# An antibody Fv against aspartate 1-decarboxylase

This site on aspartate 1-decarboxylase, from an unclassified Actinomycetota bacterium, posed a problem of mixed chemistry. Strands bearing lysine, arginine and histidine lay beside long loops rich in aspartate and glutamate, with occasional prolines and isoleucines. A binder had to accommodate both charges while finding surface to bury. All structures and binding effects here were computed estimates that would need experimental confirmation.

Target: MFINVLKCKIHRATVTDAQIHYQGSITIDRELMDRAGLLPFEKVMVVSLDSGERLETYVIEGRRGSGEICLNGAAARKILKGDKVIIIAFVAIDAREYRTFKPVIVHLDPNNKIIEEDAGEPDDQC

Starting Fv: VH: EVQLVESGGGLVQPGGSLRLSCAASGFKSKDFFMSWVRQAPGKGLEWVASISSGSGYTDYADSVKGRFTISADTSKNTAYLQMNSLRAEDTAVYYCARIHLEYYVYDLWGQGTLVTVSS VL: DIQMTQSPSSLSASVGDRVTITCRASQDRGYDLAWYQQKPGKAPKLLIYSASRLRSGVPSRFSGSGSGTDFTLTISSLQPEDFATYYCQQDKWGTFTFGQGTKVEIK

Numbering runs sequentially along each chain. Binder residues are marked VH or VL, and unmarked residues belong to the target. Each variant was built on the incumbent, the best design up to that point, and compared with it.

## VH S29T

VH S29, in CDR-H1, grazed D118. With threonine in place, predicted binding was about the same as the incumbent's, so the starting design stayed. The threonine found no steady partner, and nearby VH D31 lost its hydrogen bond to the E116 backbone, apparently at little net cost.

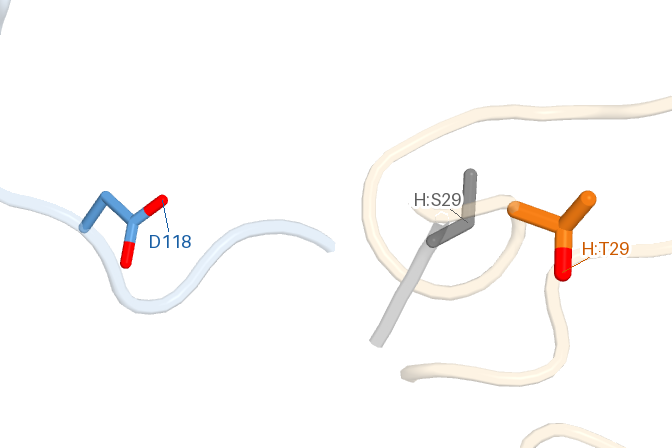
VH S29T near D118, with the old side chain gray, the new one orange and target residues blue. Throughout, dashed lines are the polar contacts of just the one model drawn; a bond that most other predictions lack is treated as absent in the text.

## VH S55G and VH H100K

VH S55, in CDR-H2, hydrogen-bonded to D109, while VH H100, in CDR-H3, skimmed C126. The variant brought a large predicted affinity loss and had no reliable pose. Glycine lacks the hydroxyl that suits a carboxylate, a plausible cause, though the lysine could also have contributed.

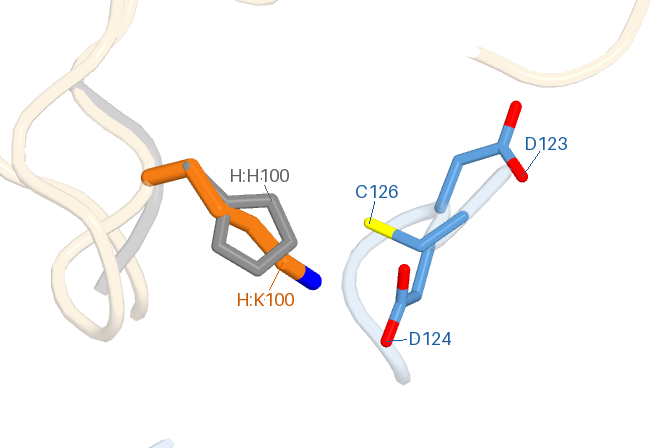
VH H100K, overlaid on the earlier pose, with D123, D124 and C126.

## VH E102V, VH Y104D and VL D28R

In CDR-H3, VH E102 lay against H11 and hydrogen-bonded to it through its backbone. VH Y104 rested on R12 and P110 and bonded to the L108 backbone. VL D28 brushed D50. This variant was predicted to be a far weaker binder, and its placement was uncertain. Losing the tyrosine seemed especially costly, since aspartate offers neither its reach nor its flat face, but no swap was isolated.

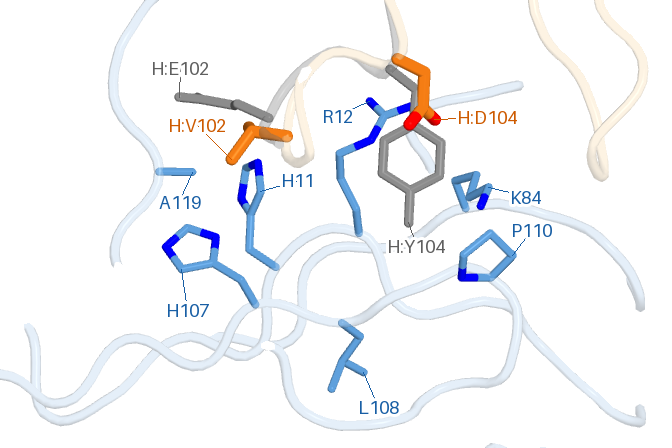
VH E102V and VH Y104D with H11, R12, K84, H107, L108, P110 and A119.

## VH K28H, VH Y103F and VH Y104L

VH K28 just reached D118, VH Y103 leaned on C126, and VH Y104 spanned R12, L108 and P110. Against the incumbent, the variant lost heavily on predicted affinity, with no dependable docking. Leucine is hydrophobic but has no ring or hydroxyl. Both replacements of VH Y104 thus hinted at a need for tyrosine, though each came with other swaps.

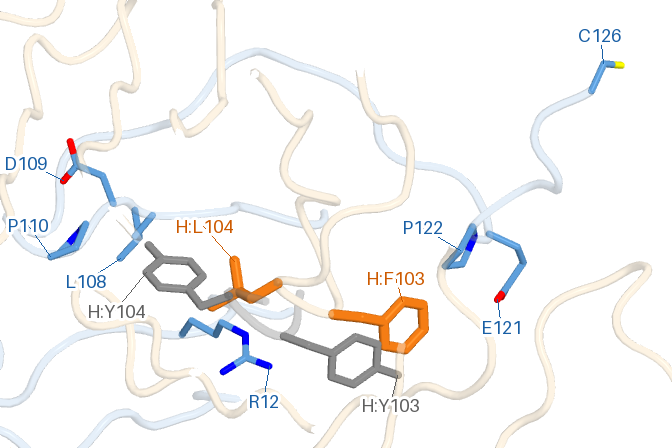
VH Y104L and VH Y103F with R12, L108, D109, P110, E121, P122 and C126.

## VH R98H and VH E102I

VH R98 made glancing contact with D123, and VH E102 sat against H11. Once both swaps were made, the modelled interaction was severely undermined and no convincing complex formed. Histidine would remove most of a positive charge near the acidic tail, while isoleucine might fit poorly beside the polar H11. Either could have been responsible.

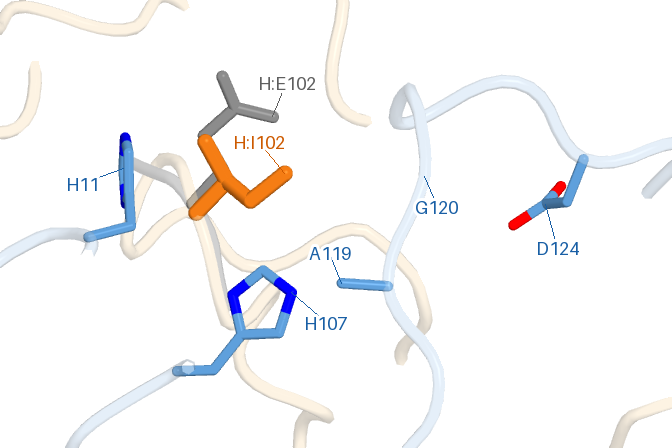
VH E102I with H11, H107, A119, G120 and D124.

## VH F33D

VH F33, in CDR-H1, covered P110 and I115. Aspartate here was predicted to be highly detrimental, leaving the pose unresolved. This lone swap put a carboxylate against nonpolar side chains in an already acidic loop, probably trading hydrophobic burial for desolvation and repulsion.

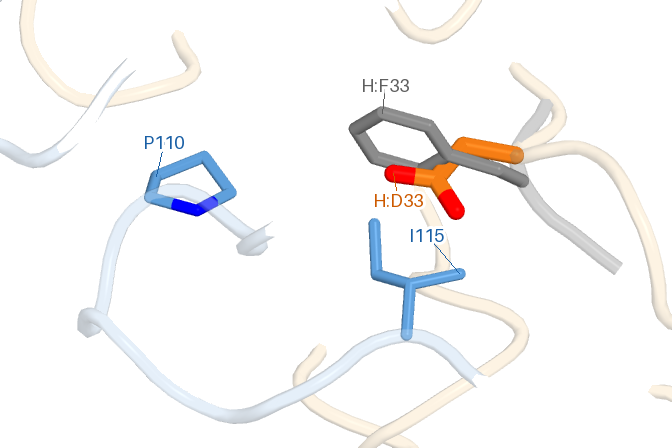
VH F33D, overlaid on the earlier pose, with P110 and I115.

## VL S56K

VL S56, in CDR-L2, lightly touched Q125. With lysine in place, computed binding was essentially unchanged, and the incumbent stayed. The lysine made no lasting contact, suggesting that positive charge merely near the acidic tail achieved little.

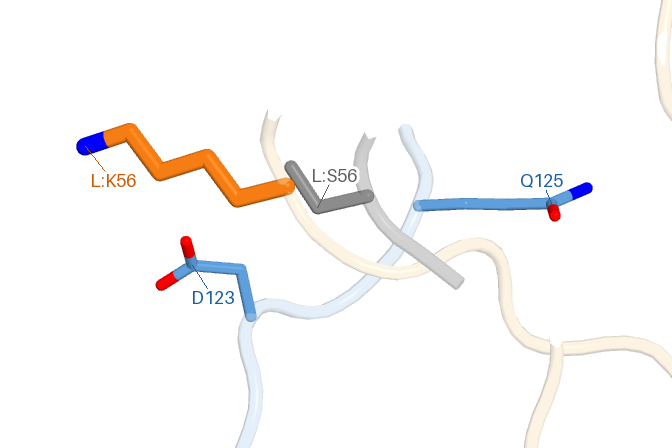
VL S56K with D123 and Q125.

## VH S52E and VL R55H

VH S52 skirted D109 and I115, and VL R55 grazed Q125. The pair produced a steep drop in predicted affinity, without a trustworthy pose. Glutamate may have crowded I115 and repelled D109, although the loss of arginine offered another explanation.

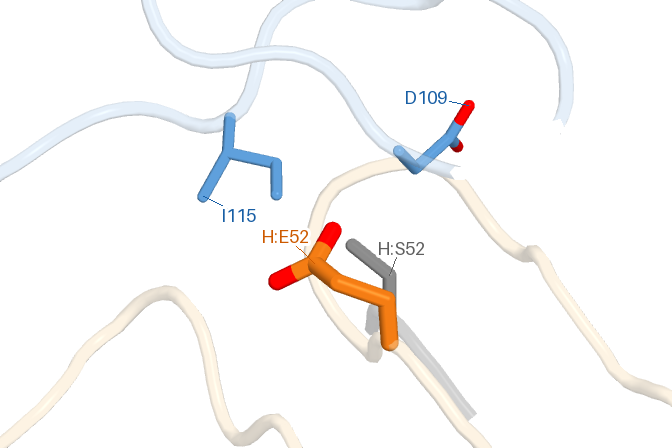
VH S52E with D109 and I115.

## VH S29N, VH K30S and VH Y57K

VH S29 brushed D118, VH K30 lay along E116 and D118, and VH Y57 covered D109, P110 and N111. The variant was modelled as a much weaker binder and could not be placed with confidence. It gave up a lysine beside acidic residues and a ring against proline, both plausible costs.

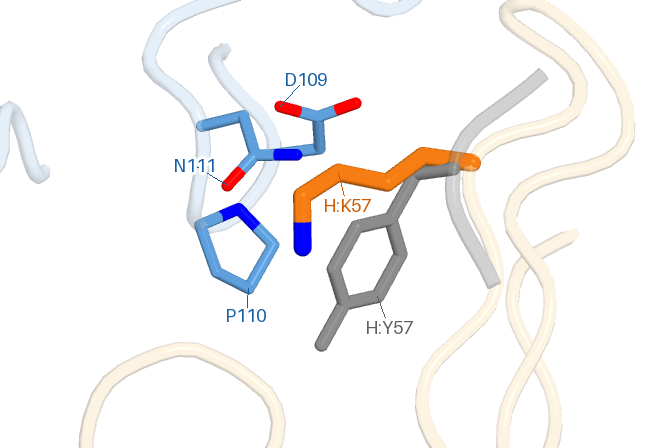
VH Y57K, overlaid on the earlier pose, with D109, P110 and N111.

## VL S56N

VL S56 had only its faint contact with Q125. The asparagine variant tied with the incumbent on predicted affinity and was not kept. It only grazed Q125 and C126. Like the lysine result, this suggested a tolerant position at the rim.

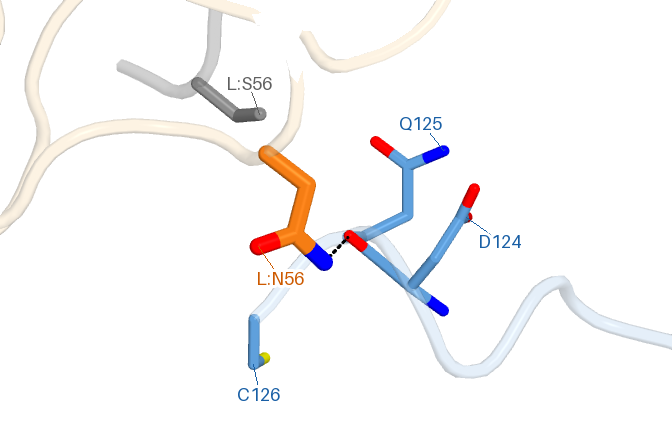
VL S56N with D124, Q125 and C126.

## VH G54S

VH G54, in CDR-H2, had no consistent partner. Once it became serine, the predicted interaction was strengthened, and this variant became the incumbent. The serine settled against E116, while VH D31 let go of that residue and VH F33 left P110. A small polar side chain probably filled unused space beside the glutamate.

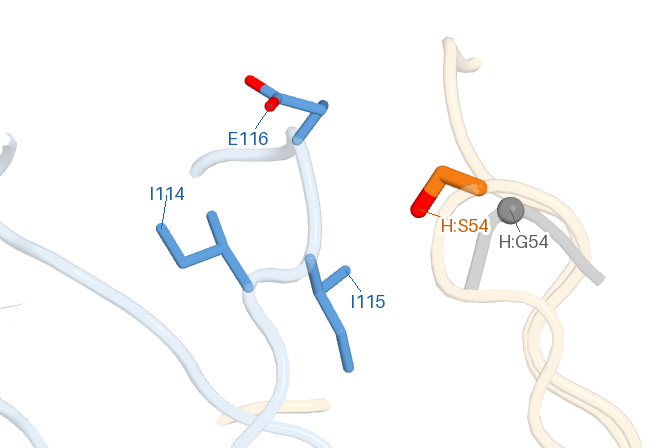
VH G54S with I114, I115 and E116.

## VH L101V, VH D107Y and VL W93G

VH L101 nestled against H107, I115 and E117, VH D107 skimmed P122, and VL W93 lay on T14 and G82. Together the swaps were predicted to be beneficial, and all were carried forward. Valine kept the leucine's partners and added A119, tyrosine lay against P122, and glycine merely brushed P110. Exchanging a carboxylate for a ring beside the acidic tail made chemical sense, but the credit could not be divided. The tryptophan appeared dispensable in this combination.

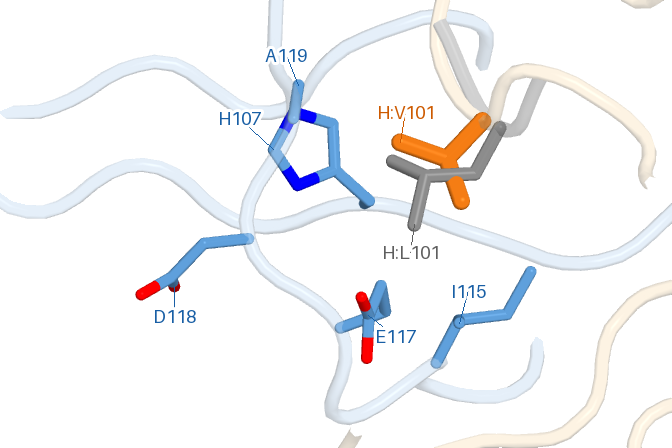
VH L101V with H107, I115, E117, D118 and A119.

## VL G94S

VL G94, in CDR-L3, was marginally in contact with P110. With serine in place, predicted binding was weaker than the incumbent's. The serine pressed on P110 and VL G30 gained a backbone hydrogen bond with D50, but VL D32 lost its salt bridge to K84. That loss may have outweighed the additions, or the loop may have needed glycine's flexibility.

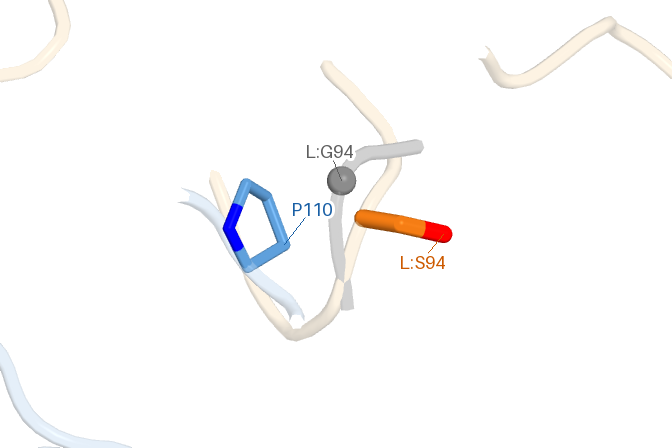
VL G94S beside P110.

## VH S52A, VH Y57F and VH V101G

VH S52 grazed I115, VH Y57 covered D109, P110 and N111, and VH V101 contacted H107, I115, E117 and A119. The variant gave a predicted affinity loss. Alanine stayed peripheral, phenylalanine kept D109 and P110 but lost N111, and glycine only skimmed its neighbours. Emptying the space that leucine and valine had both filled was a likely cost, though not separable from the lost hydroxyls.

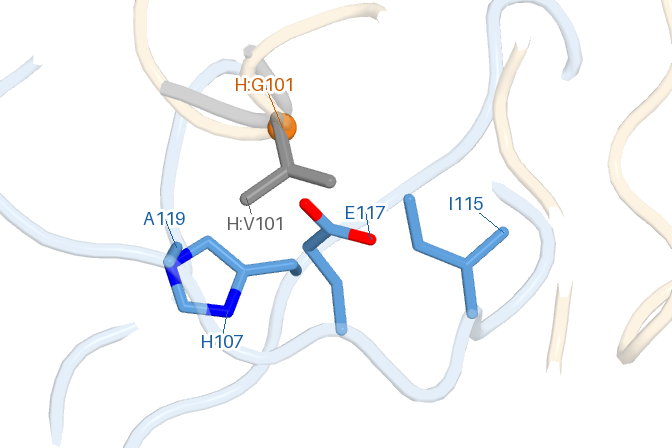
VH V101G with H107, I115, E117 and A119.

## VH S55I

VH S55 donated a hydrogen bond to D109. The isoleucine variant was predicted to be a far weaker binder, with no credible docked structure. Isoleucine cannot make that side-chain bond and would put hydrocarbon against a carboxylate. Alongside the earlier glycine variant, this suggested that the position needed a small hydrogen-bond donor.

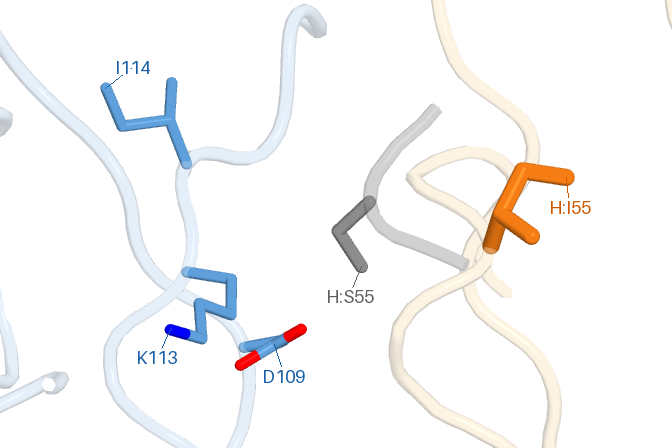
VH S55I, overlaid on the earlier pose, with D109, K113 and I114.

## VH S29F and VH D31N

In the incumbent, VH S29 brushed E117 and VH D31 lay against it. The variant won on predicted affinity, and both swaps were kept. The pose shifted: phenylalanine rested on D118 and E121, and the asparagine's backbone hydrogen-bonded to D118. VH V2 and VH F27 gained contacts with the tail, while VH H100 released G120 and P122 and VH V101 left A119. Added surface and reduced charge repulsion probably helped, but neither swap was tested alone.

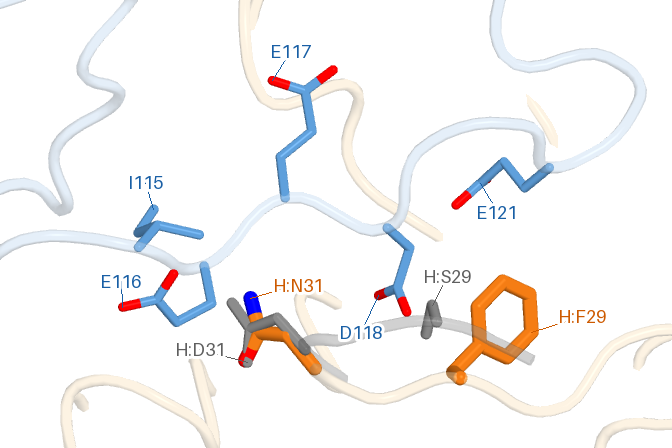
VH D31N and VH S29F with I115, E116, E117, D118 and E121.

## VH S54N and VH E102S

VH S54 now lay against E116 and hydrogen-bonded to its backbone, while VH E102 still engaged H11. Once both swaps were made, the modelled interaction was weakened. Asparagine only grazed I114, I115 and E116. The new serine kept the backbone bond to H11 but no longer lay against it. Fresh contacts from VH Y103 to D124 apparently did not make up for the looser fit at the swapped positions.

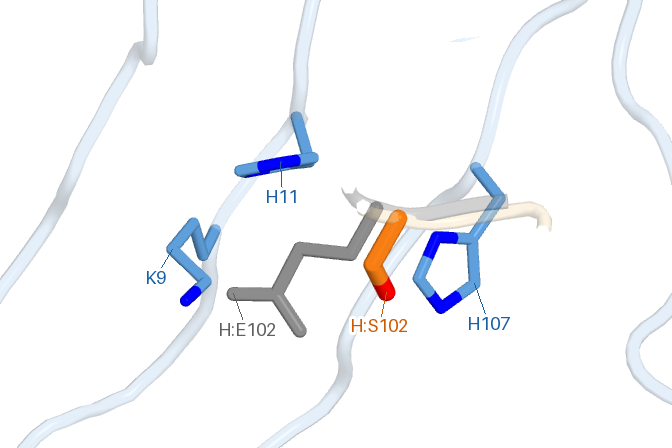
VH E102S with K9, H11 and H107.

## What this target wants from a binder

The best design carried VH S29F, VH D31N, VH G54S, VH L101V, VH D107Y and VL W93G. It had a confidently modelled interface and was predicted to bind far better than the start.

Final Fv: VH: EVQLVESGGGLVQPGGSLRLSCAASGFKFKNFFMSWVRQAPGKGLEWVASISSSSGYTDYADSVKGRFTISADTSKNTAYLQMNSLRAEDTAVYYCARIHVEYYVYYLWGQGTLVTVSS VL: DIQMTQSPSSLSASVGDRVTITCRASQDRGYDLAWYQQKPGKAPKLLIYSASRLRSGVPSRFSGSGSGTDFTLTISSLQPEDFATYYCQQDKGGTFTFGQGTKVEIK

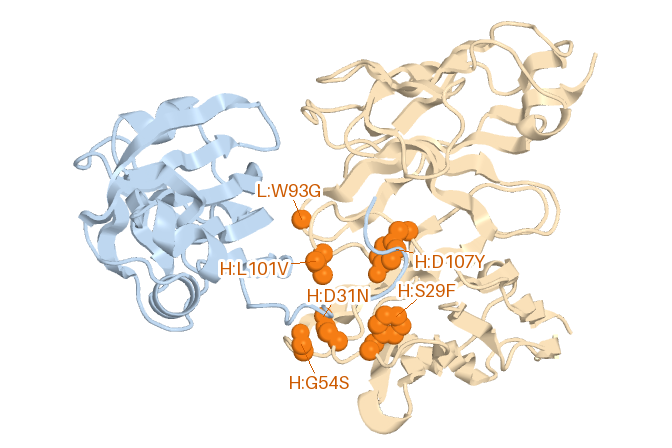
The final complex, with the target pale blue, the binder pale orange and side chains that differ from the start as orange spheres.

The predictions favored a hydrophobic ring at VH 33 against I115 and small hydroxyl side chains at VH 54 and VH 55, facing E116 and D109. Single swaps supported these positions most directly. Combined swaps pointed to tyrosines at VH 57 and VH 104 around P110, a compact aliphatic residue at VH 101 against H107, and glutamate at VH 102 beside H11.

Along the acidic tail, the favored design laid rings at VH 27, VH 29 and VH 107, with neutral asparagine at VH 31. Its charges had definite partners: VH R98 met D118 and E121, VL R29 met D50, and VL D32 and VL D91 met R12 and K84, although those light-chain residues were never varied.

The predictions argued against carboxylates facing the acidic loop, hydrophobic bulk at VH 55, glycine at VH 101 and serine at VL 94. Polar substitutions at the rim position VL 56 made little predicted difference.